# Remodelling a minibinder for a Desulfolutivibrio monooxygenase

The target is an antibiotic biosynthesis monooxygenase from Desulfolutivibrio, possibly one domain of it, and the binder is an 86-residue miniprotein. All structures here are computed, and every change in binding is a prediction rather than a measurement.

Target sequence: MIARVWTCRTPRRKADAFETHLRATGVAEVEKTPGGAGATVLRRDCAGVTHFVMISYWESYEAIRTFAGEDIDRAWLHGDDAAFELDPDLFVTHHQVVCGG

Starting design: MPEFTLEVREGSEGRLILLVRSDSSSEEDIKEVLRVLEEELKKAGIDKGVVIWVWLPDGKFPVVQLIPTEEPGLFRIVMVIYEKRR

Structure prediction before any mutation:
Amino acid sequence: MIARVWTCRTPRRKADAFETHLRATGVAEVEKTPGGAGATVLRRDCAGVTHFVMISYWESYEAIRTFAGEDIDRAWLHGDDAAFELDPDLFVTHHQVVCGG
Amino acid sequence: MPEFTLEVREGSEGRLILLVRSDSSSEEDIKEVLRVLEEELKKAGIDKGVVIWVWLPDGKFPVVQLIPTEEPGLFRIVMVIYEKRR
């Protein structure tokens, strides 16, 4: 099991709308991709900015390539993400899951 | 010089978000637009990170990060080119 970790930020005023968008796009796409094993989205509100961490779970690197393309270290972004004044990390990290729960 | 439009948004902690629509998809024209923007950011004294979303006529949208270095006015540039799925 591989965890794929992506971080980004929005203005706090855009955060609720972005969270809904992220559920409908990124999270839904993980769940639809063969070999995708779900996602967890973490949120932390600060003064004026909200931080998000999206952790998606994958059975294999081949499944990740189906989701993110051949360069798996690149974040996959939607053109519509700019509507939320998104400040994304452009690269992600991959981790072997060594224990759960 | 390619023609482009620019919208500026302020992110948190002094970061900037630039929204750029270009009339050219050529790599050389994109580089020239980015060079001009980097010079204007240097003149404006911007010393925090910048994210630039660029929309090209061919439907691709580069996302560019300008990462400040220890040298004032010098940025490390990271660009990833995305394609609109629809």

The binder lays its five-stranded sheet against a stretch of the target that is mostly loop. On strand 3, Trp53 and Trp55 cover target Ala82. On strand 4, Phe61 meets target His78 and Gly79, while Gln65 hydrogen-bonds to the backbone of target Pro88. Strand 5 brings Val80 to target Leu90 and Phe91, and Tyr82 to target Ala75, Trp76 and Leu77. Binder Arg9, Arg15 and Arg85 form salt bridges with target Glu85, Asp87 and Glu29, respectively.

This design begins as the current lead, against which each mutant is built and judged. All replacements are in the binder.

## R15F + Y82A

R15F + Y82A is predicted to destabilize the complex, and the model cannot place the mutant reliably, so its contacts are unknown. It gives up both the charge facing target Asp87 and the ring covering target Ala75 to Leu77. Either could matter.

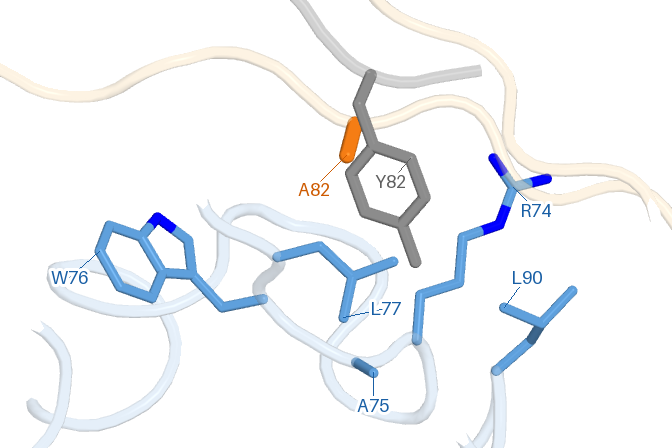
Y82A near target Ala75, Trp76 and Leu77, with the old side chain gray, the new one orange and target residues blue. Each close-up shows one of several predicted models, with close polar atoms joined by dashes; some don't hold up in repeat predictions, and the text doesn't count them.

## V51T + W55F

With V51T + W55F, computed binding goes up. On strand 3, Val51 only grazed target Asp87, whereas the similarly sized threonine offers it a hydrogen bond. Phe55 keeps the contact with target Ala82 and adds Gly79. The two replacements share the credit, and although binder Arg85 loses its salt bridge, this mutant becomes the current lead.

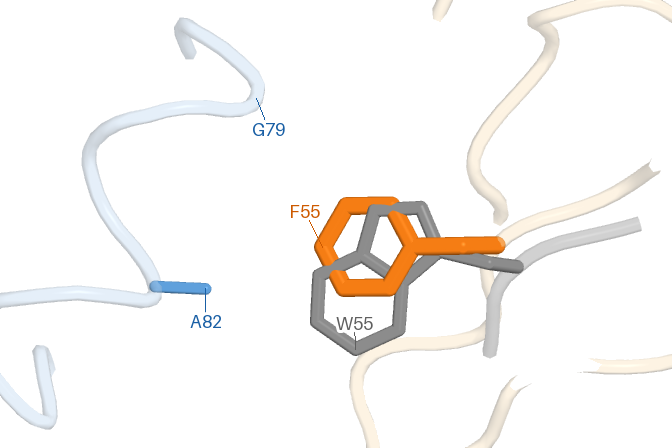
W55F beside target Gly79 and Ala82.

## R9Y

R9Y brings a predicted gain and is carried forward. On strand 1, tyrosine rests against target Glu85 as arginine did, but without the salt bridge, and binder Leu19 now reaches target Ala82. The ion pair may have been worth little, as is common where water competes for both charges.

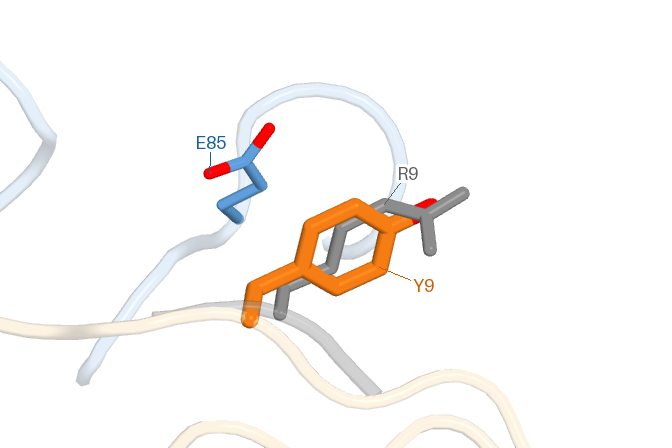
R9Y next to target Glu85.

## E13N + R15H

E13N + R15H is expected to be a much weaker binder. In the first loop, Glu13 had no stable partner, and asparagine merely brushes target Val49. His15 touches target Asp87 without arginine's salt bridge. Binder Thr51 and Trp53 also lose hydrogen bonds, to target Asp87 and Leu86, suggesting that the whole patch loosens.

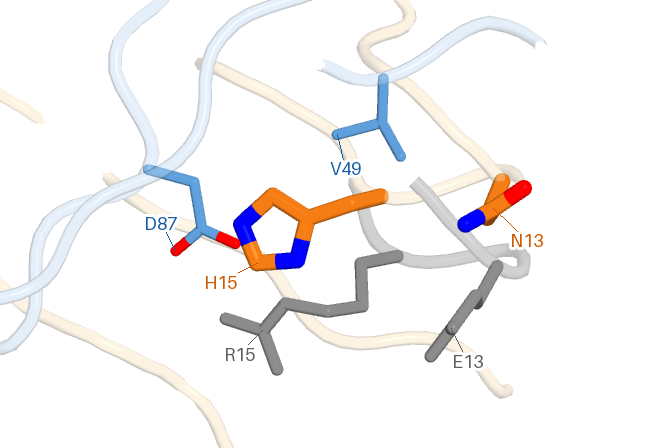
R15H and E13N with target Val49 and Asp87.

## E13N

E13N alone makes computed binding go down. Neither side chain holds a lasting contact with the target, so the contacts do not explain this. The drop is smaller than before, which suggests that R15H added to the previous loss.

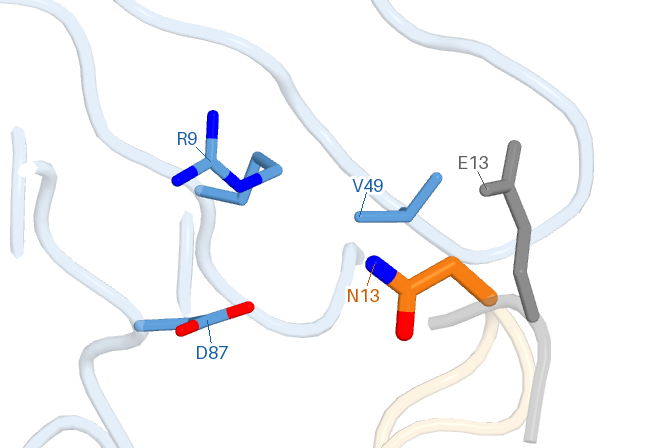
E13N near target Arg9, Val49 and Asp87.

## Y9R + E13N + L19I

Y9R + E13N + L19I gives a predicted loss. Arg9 restores the salt bridge to target Glu85, Asn13 skims target Val49, and Ile19, on strand 2, largely withdraws from target Ala82. Since this mutant undoes one gain and includes a replacement already costly on its own, the isoleucine need not be responsible.

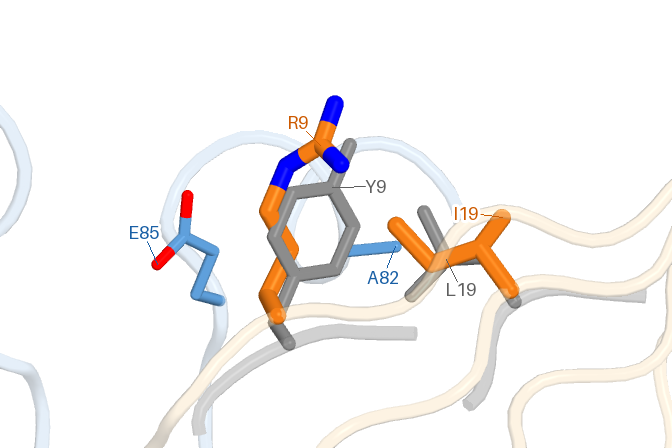
Y9R and L19I with target Ala82 and Glu85.

## F55R + Q65R

F55R + Q65R is predicted to destabilize the complex greatly. Arg55 abandons target Gly79 and Ala82, small residues with no charge to attract it. Arg65 keeps glutamine's contacts and adds salt bridges to target Asp87 and Asp89, though it approaches the positive target Arg9. Losing the ring at 55 is a plausible cause, but it is not tested separately.

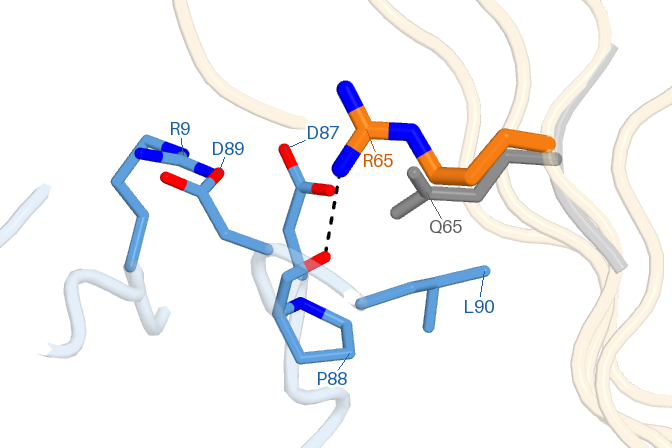
Q65R among target Arg9, Asp87, Pro88, Asp89 and Leu90.

## F61Y + Y82S

Computed binding falls sharply with F61Y + Y82S. Tyr61 retains phenylalanine's contacts and adds hydrogen bonds to the backbone of target Leu77 and Gly79. Ser82 loses tyrosine's hydrogen bond and most of its contact with target Ala75 to Leu77. The lost ring may outweigh the new bonds, though a hydroxyl at 61 could carry its own cost in shedding water.

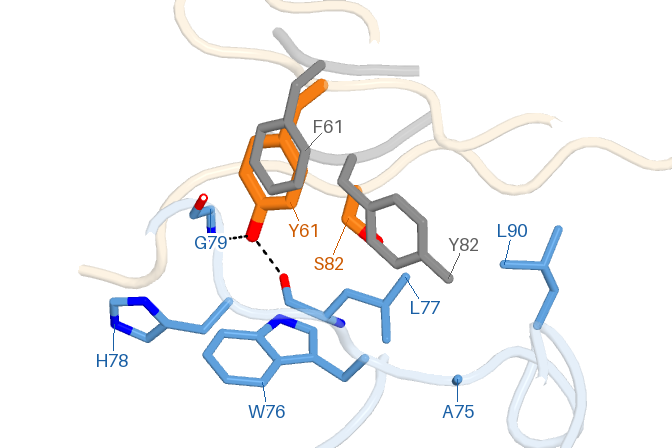
F61Y and Y82S along target Ala75 to Gly79, with Leu90.

## Y9R + R15M

Y9R + R15M is expected to bind more weakly. Arg9 regains its salt bridge to target Glu85, but Met15 can only lean against target Asp87, and binder Thr51 loses its hydrogen bond there. That carboxylate probably prefers polar company, although reversing R9Y may also account for the loss.

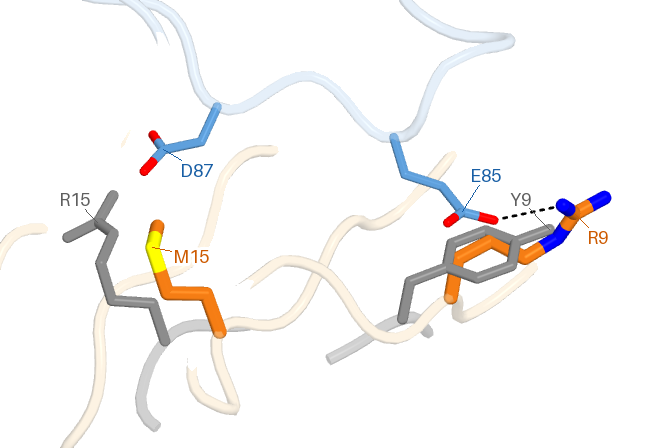
Y9R and R15M facing target Glu85 and Asp87.

## F61V + V78W

F61V + V78W produces a large predicted loss, with no trustworthy model of the complex. Valine may be too short to span target Leu77 to Gly79 as Phe61 did, and tryptophan may crowd target Phe91, which Val78 touched. Both explanations are conjecture.

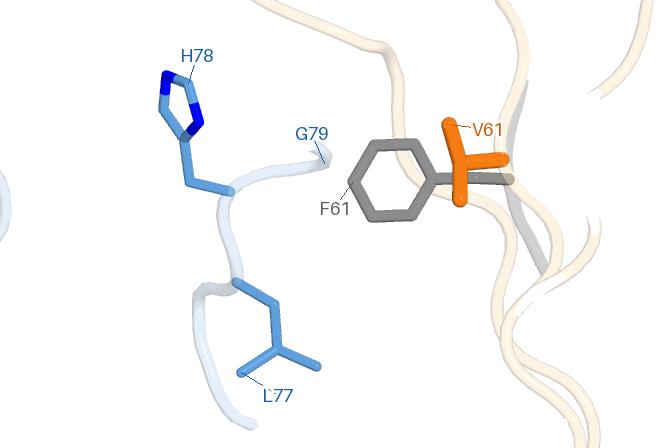
F61V by target Leu77, His78 and Gly79.

## F55H + V63I

For F55H + V63I, computed binding goes down. The smaller, more polar His55 keeps target Gly79 but loses Ala82. Ile63, on strand 4, keeps target Leu90 but loses Leu77 despite its extra carbon. Thinner nonpolar contact is a likely explanation.

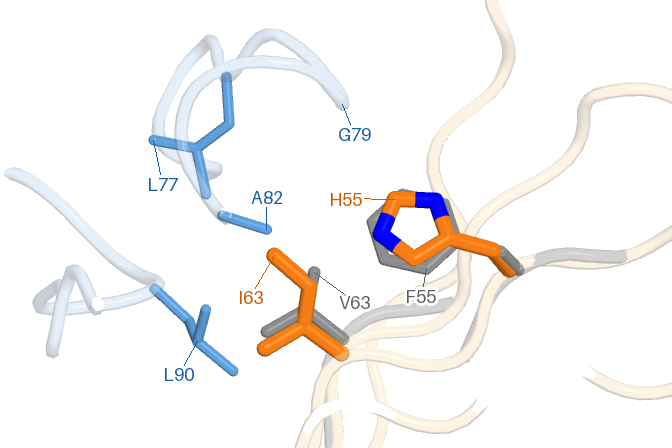
F55H and V63I with target Leu77, Gly79, Ala82 and Leu90.

## Y9R + S12Y + R15H

Y9R + S12Y + R15H is predicted to stabilize the complex and becomes the current lead. Ser12 touched only target Val49, while tyrosine also reaches target Arg9 and Pro11 and hydrogen-bonds to Asp87. His15 trades its predecessor's salt bridge for a hydrogen bond to that aspartate. Binder Arg9 stays against target Glu85, close to the like charge of target Lys14.

The surrounding loop engages too: binder Glu10 forms a salt bridge with target Arg13, and binder Gly11 makes a backbone hydrogen bond to it. Tyr12 is the likeliest driver, since the other replacements previously appeared in losses, but it is never tested alone.

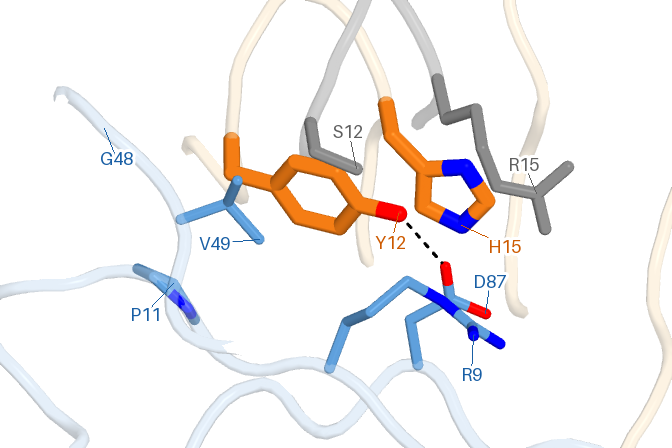
S12Y and R15H with target Arg9, Pro11, Val49 and Asp87.

## L19I

L19I leaves computed binding essentially unchanged and is not kept. Leucine now only grazes target Ala82, and isoleucine does the same, so the position seems peripheral in this design.

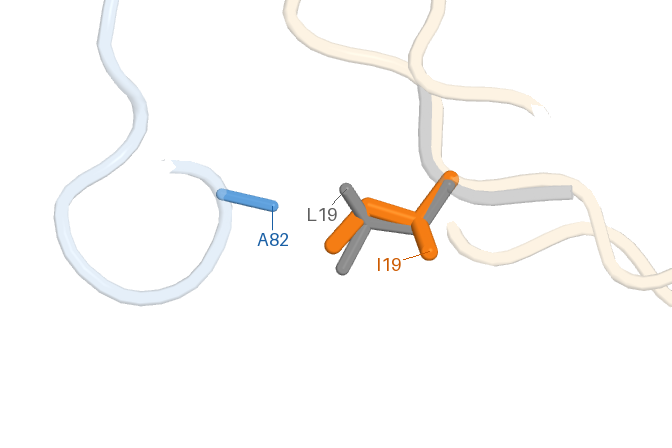
L19I near target Ala82.

## E13N + Q65K

E13N + Q65K yields a predicted gain and takes over as the current lead. Asn13 leaves target Val49 to touch Gly48 and hydrogen-bond to the backbone of Ala47. Lys65 turns glutamine's hydrogen bond with target Asp87 into a salt bridge and keeps the contacts with Pro88 and Leu90, despite the nearby target Arg9. Binder Tyr82 shifts its hydrogen bond from target Ala75 to Leu90.

E13N alone was unfavorable earlier. Either the remodelled loop now suits it, or the lysine more than pays for it.

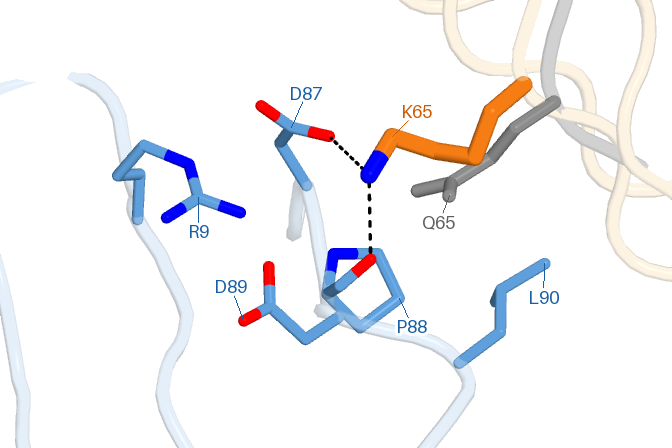
Q65K among target Arg9, Asp87, Pro88 and Leu90.

## R9F + F61R

R9F + F61R is expected to be a far weaker binder. Phe9 touches target Glu85 just as arginine did, but Arg61 loses target Leu77 and His78, keeping only Gly79. Several contacts from the binder's first loop also disappear. Because position 9 has already accepted a ring, suspicion falls mainly on the flexible, charged side chain at 61.

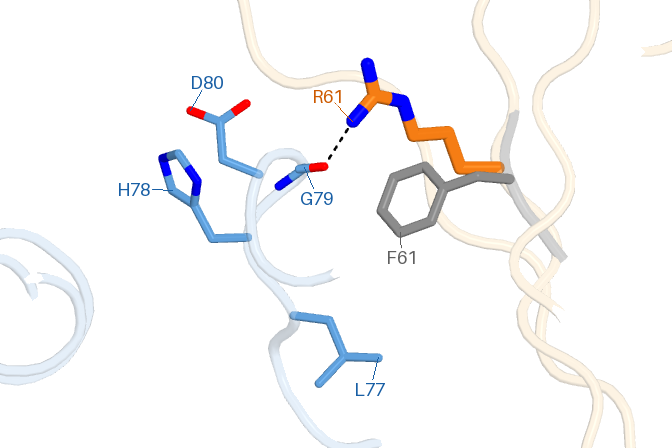
F61R beside target Leu77, His78, Gly79 and Asp80.

## Y12A + R85S

Y12A + R85S lowers computed binding. Ala12 keeps only target Val49 from tyrosine's broad footprint, and binder Glu10 loses its salt bridge. Near the binder's C-terminus, Ser85 gives up arginine's contact with target Trp76 and its hydrogen bond to the backbone of Thr66. Both shortened side chains lose reach, so either may contribute.

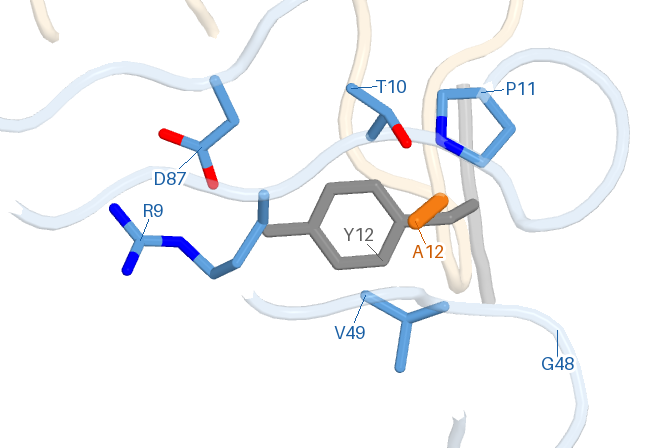
Y12A with target Arg9, Pro11, Val49 and Asp87.

## R9L

R9L makes no appreciable difference to predicted binding, and the current lead keeps arginine. Leucine lies against target Glu85 in the same way, further evidence that this position does not need a charge.

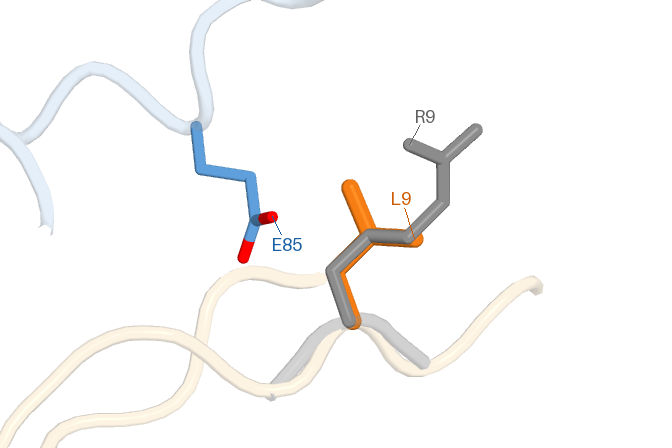
R9L alongside target Glu85.

## G11D + R85H

With G11D + R85H, computed binding goes down steeply. Asp11 loses glycine's backbone hydrogen bonds to target Arg13 and Glu85 and brings a negative charge near target Asp87. Binder Tyr12 slides away from target Arg9 and Pro11. His85 keeps target Trp76 but loses the bond to Thr66. Repulsion and a distorted loop are plausible causes, though the replacements are not separated.

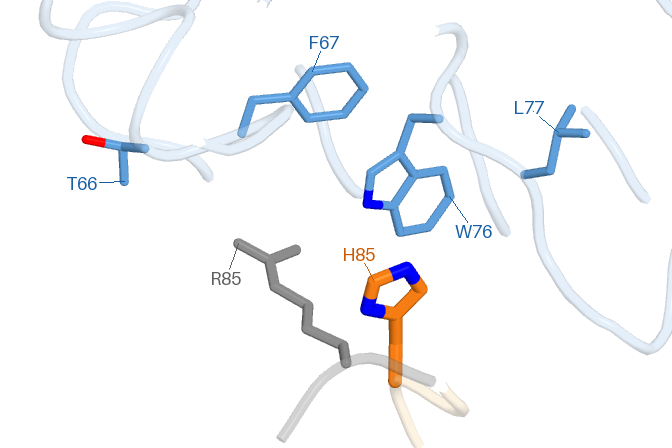
R85H near target Thr66, Phe67, Trp76 and Leu77.

## H15R + K65F

H15R + K65F is predicted to destabilize the complex severely. Arg15 restores a salt bridge to target Asp87, but Phe65 forfeits lysine's, along with the hydrogen bond to target Pro88, and keeps only nonpolar contact with Pro88 and Leu90. The first loop again loses contacts. Position 65 probably needs a donor, and the long Arg15 may also disturb the loop around Tyr12.

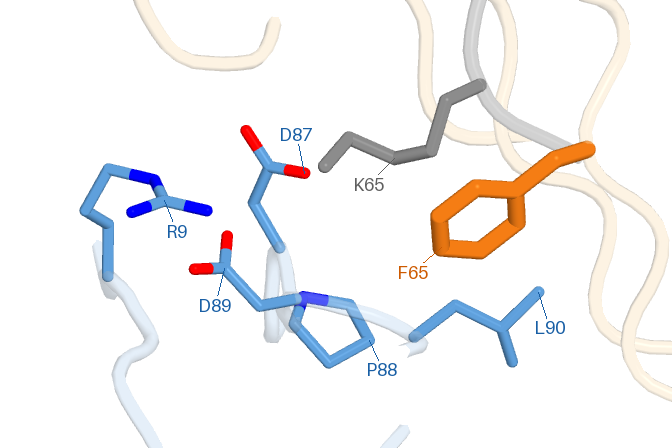
K65F among target Arg9, Asp87, Pro88 and Leu90.

## The resulting design

The best design overall is the lead produced by E13N + Q65K. It differs from the start by S12Y + E13N + R15H + V51T + W55F + Q65K, has a confidently modelled interface, and is expected to be a much stronger binder.

Final design: MPEFTLEVREGYNGHLILLVRSDSSSEEDIKEVLRVLEEELKKAGIDKGVTIWVFLPDGKFPVVKLIPTEEPGLFRIVMVIYEKRR

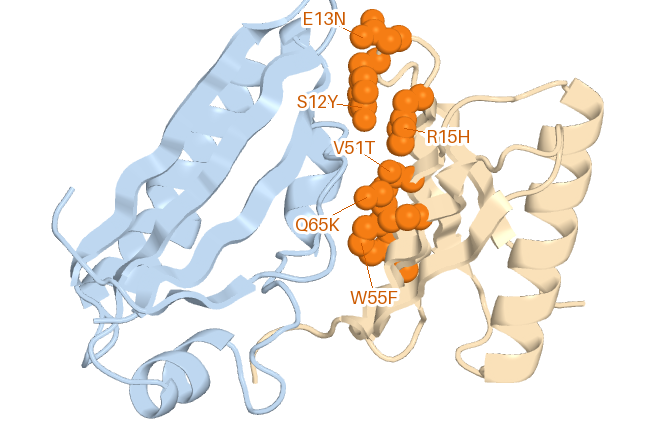
The whole final complex, with the target pale blue, the binder pale orange and side chains that differ from the start as orange spheres.

## What this target wants from a binder

The predictions favor aromatic cover over the target stretch from Leu77 to Leu90, supplied by binder Trp53, Phe55, Phe61 and Tyr82, with Val63 and Val80 against target Leu90. Trp53 and Val80 are never varied, so their importance rests on contacts alone.

They also favor hydrogen-bond donors around target Asp87, from binder Tyr12, Thr51 and Lys65, with histidine or arginine at 15 depending on the neighboring loop. In that loop, Gly11 leaves the backbone free to bond with the target, and Glu10 pairs with target Arg13. Binder Arg85 reaches target Thr66 and Trp76. Binder positions 9 and 19 appear tolerant, while the value of Asn13 is uncertain.

The predictions argue against small side chains at binder positions 12, 61 and 82, arginine at 55 or 61, an acid at 11, and purely nonpolar residues at 15 or 65. These warnings come from combined replacements, so each is an inference. Throughout, a new salt bridge is no guarantee of a predicted gain, especially when contact is lost elsewhere.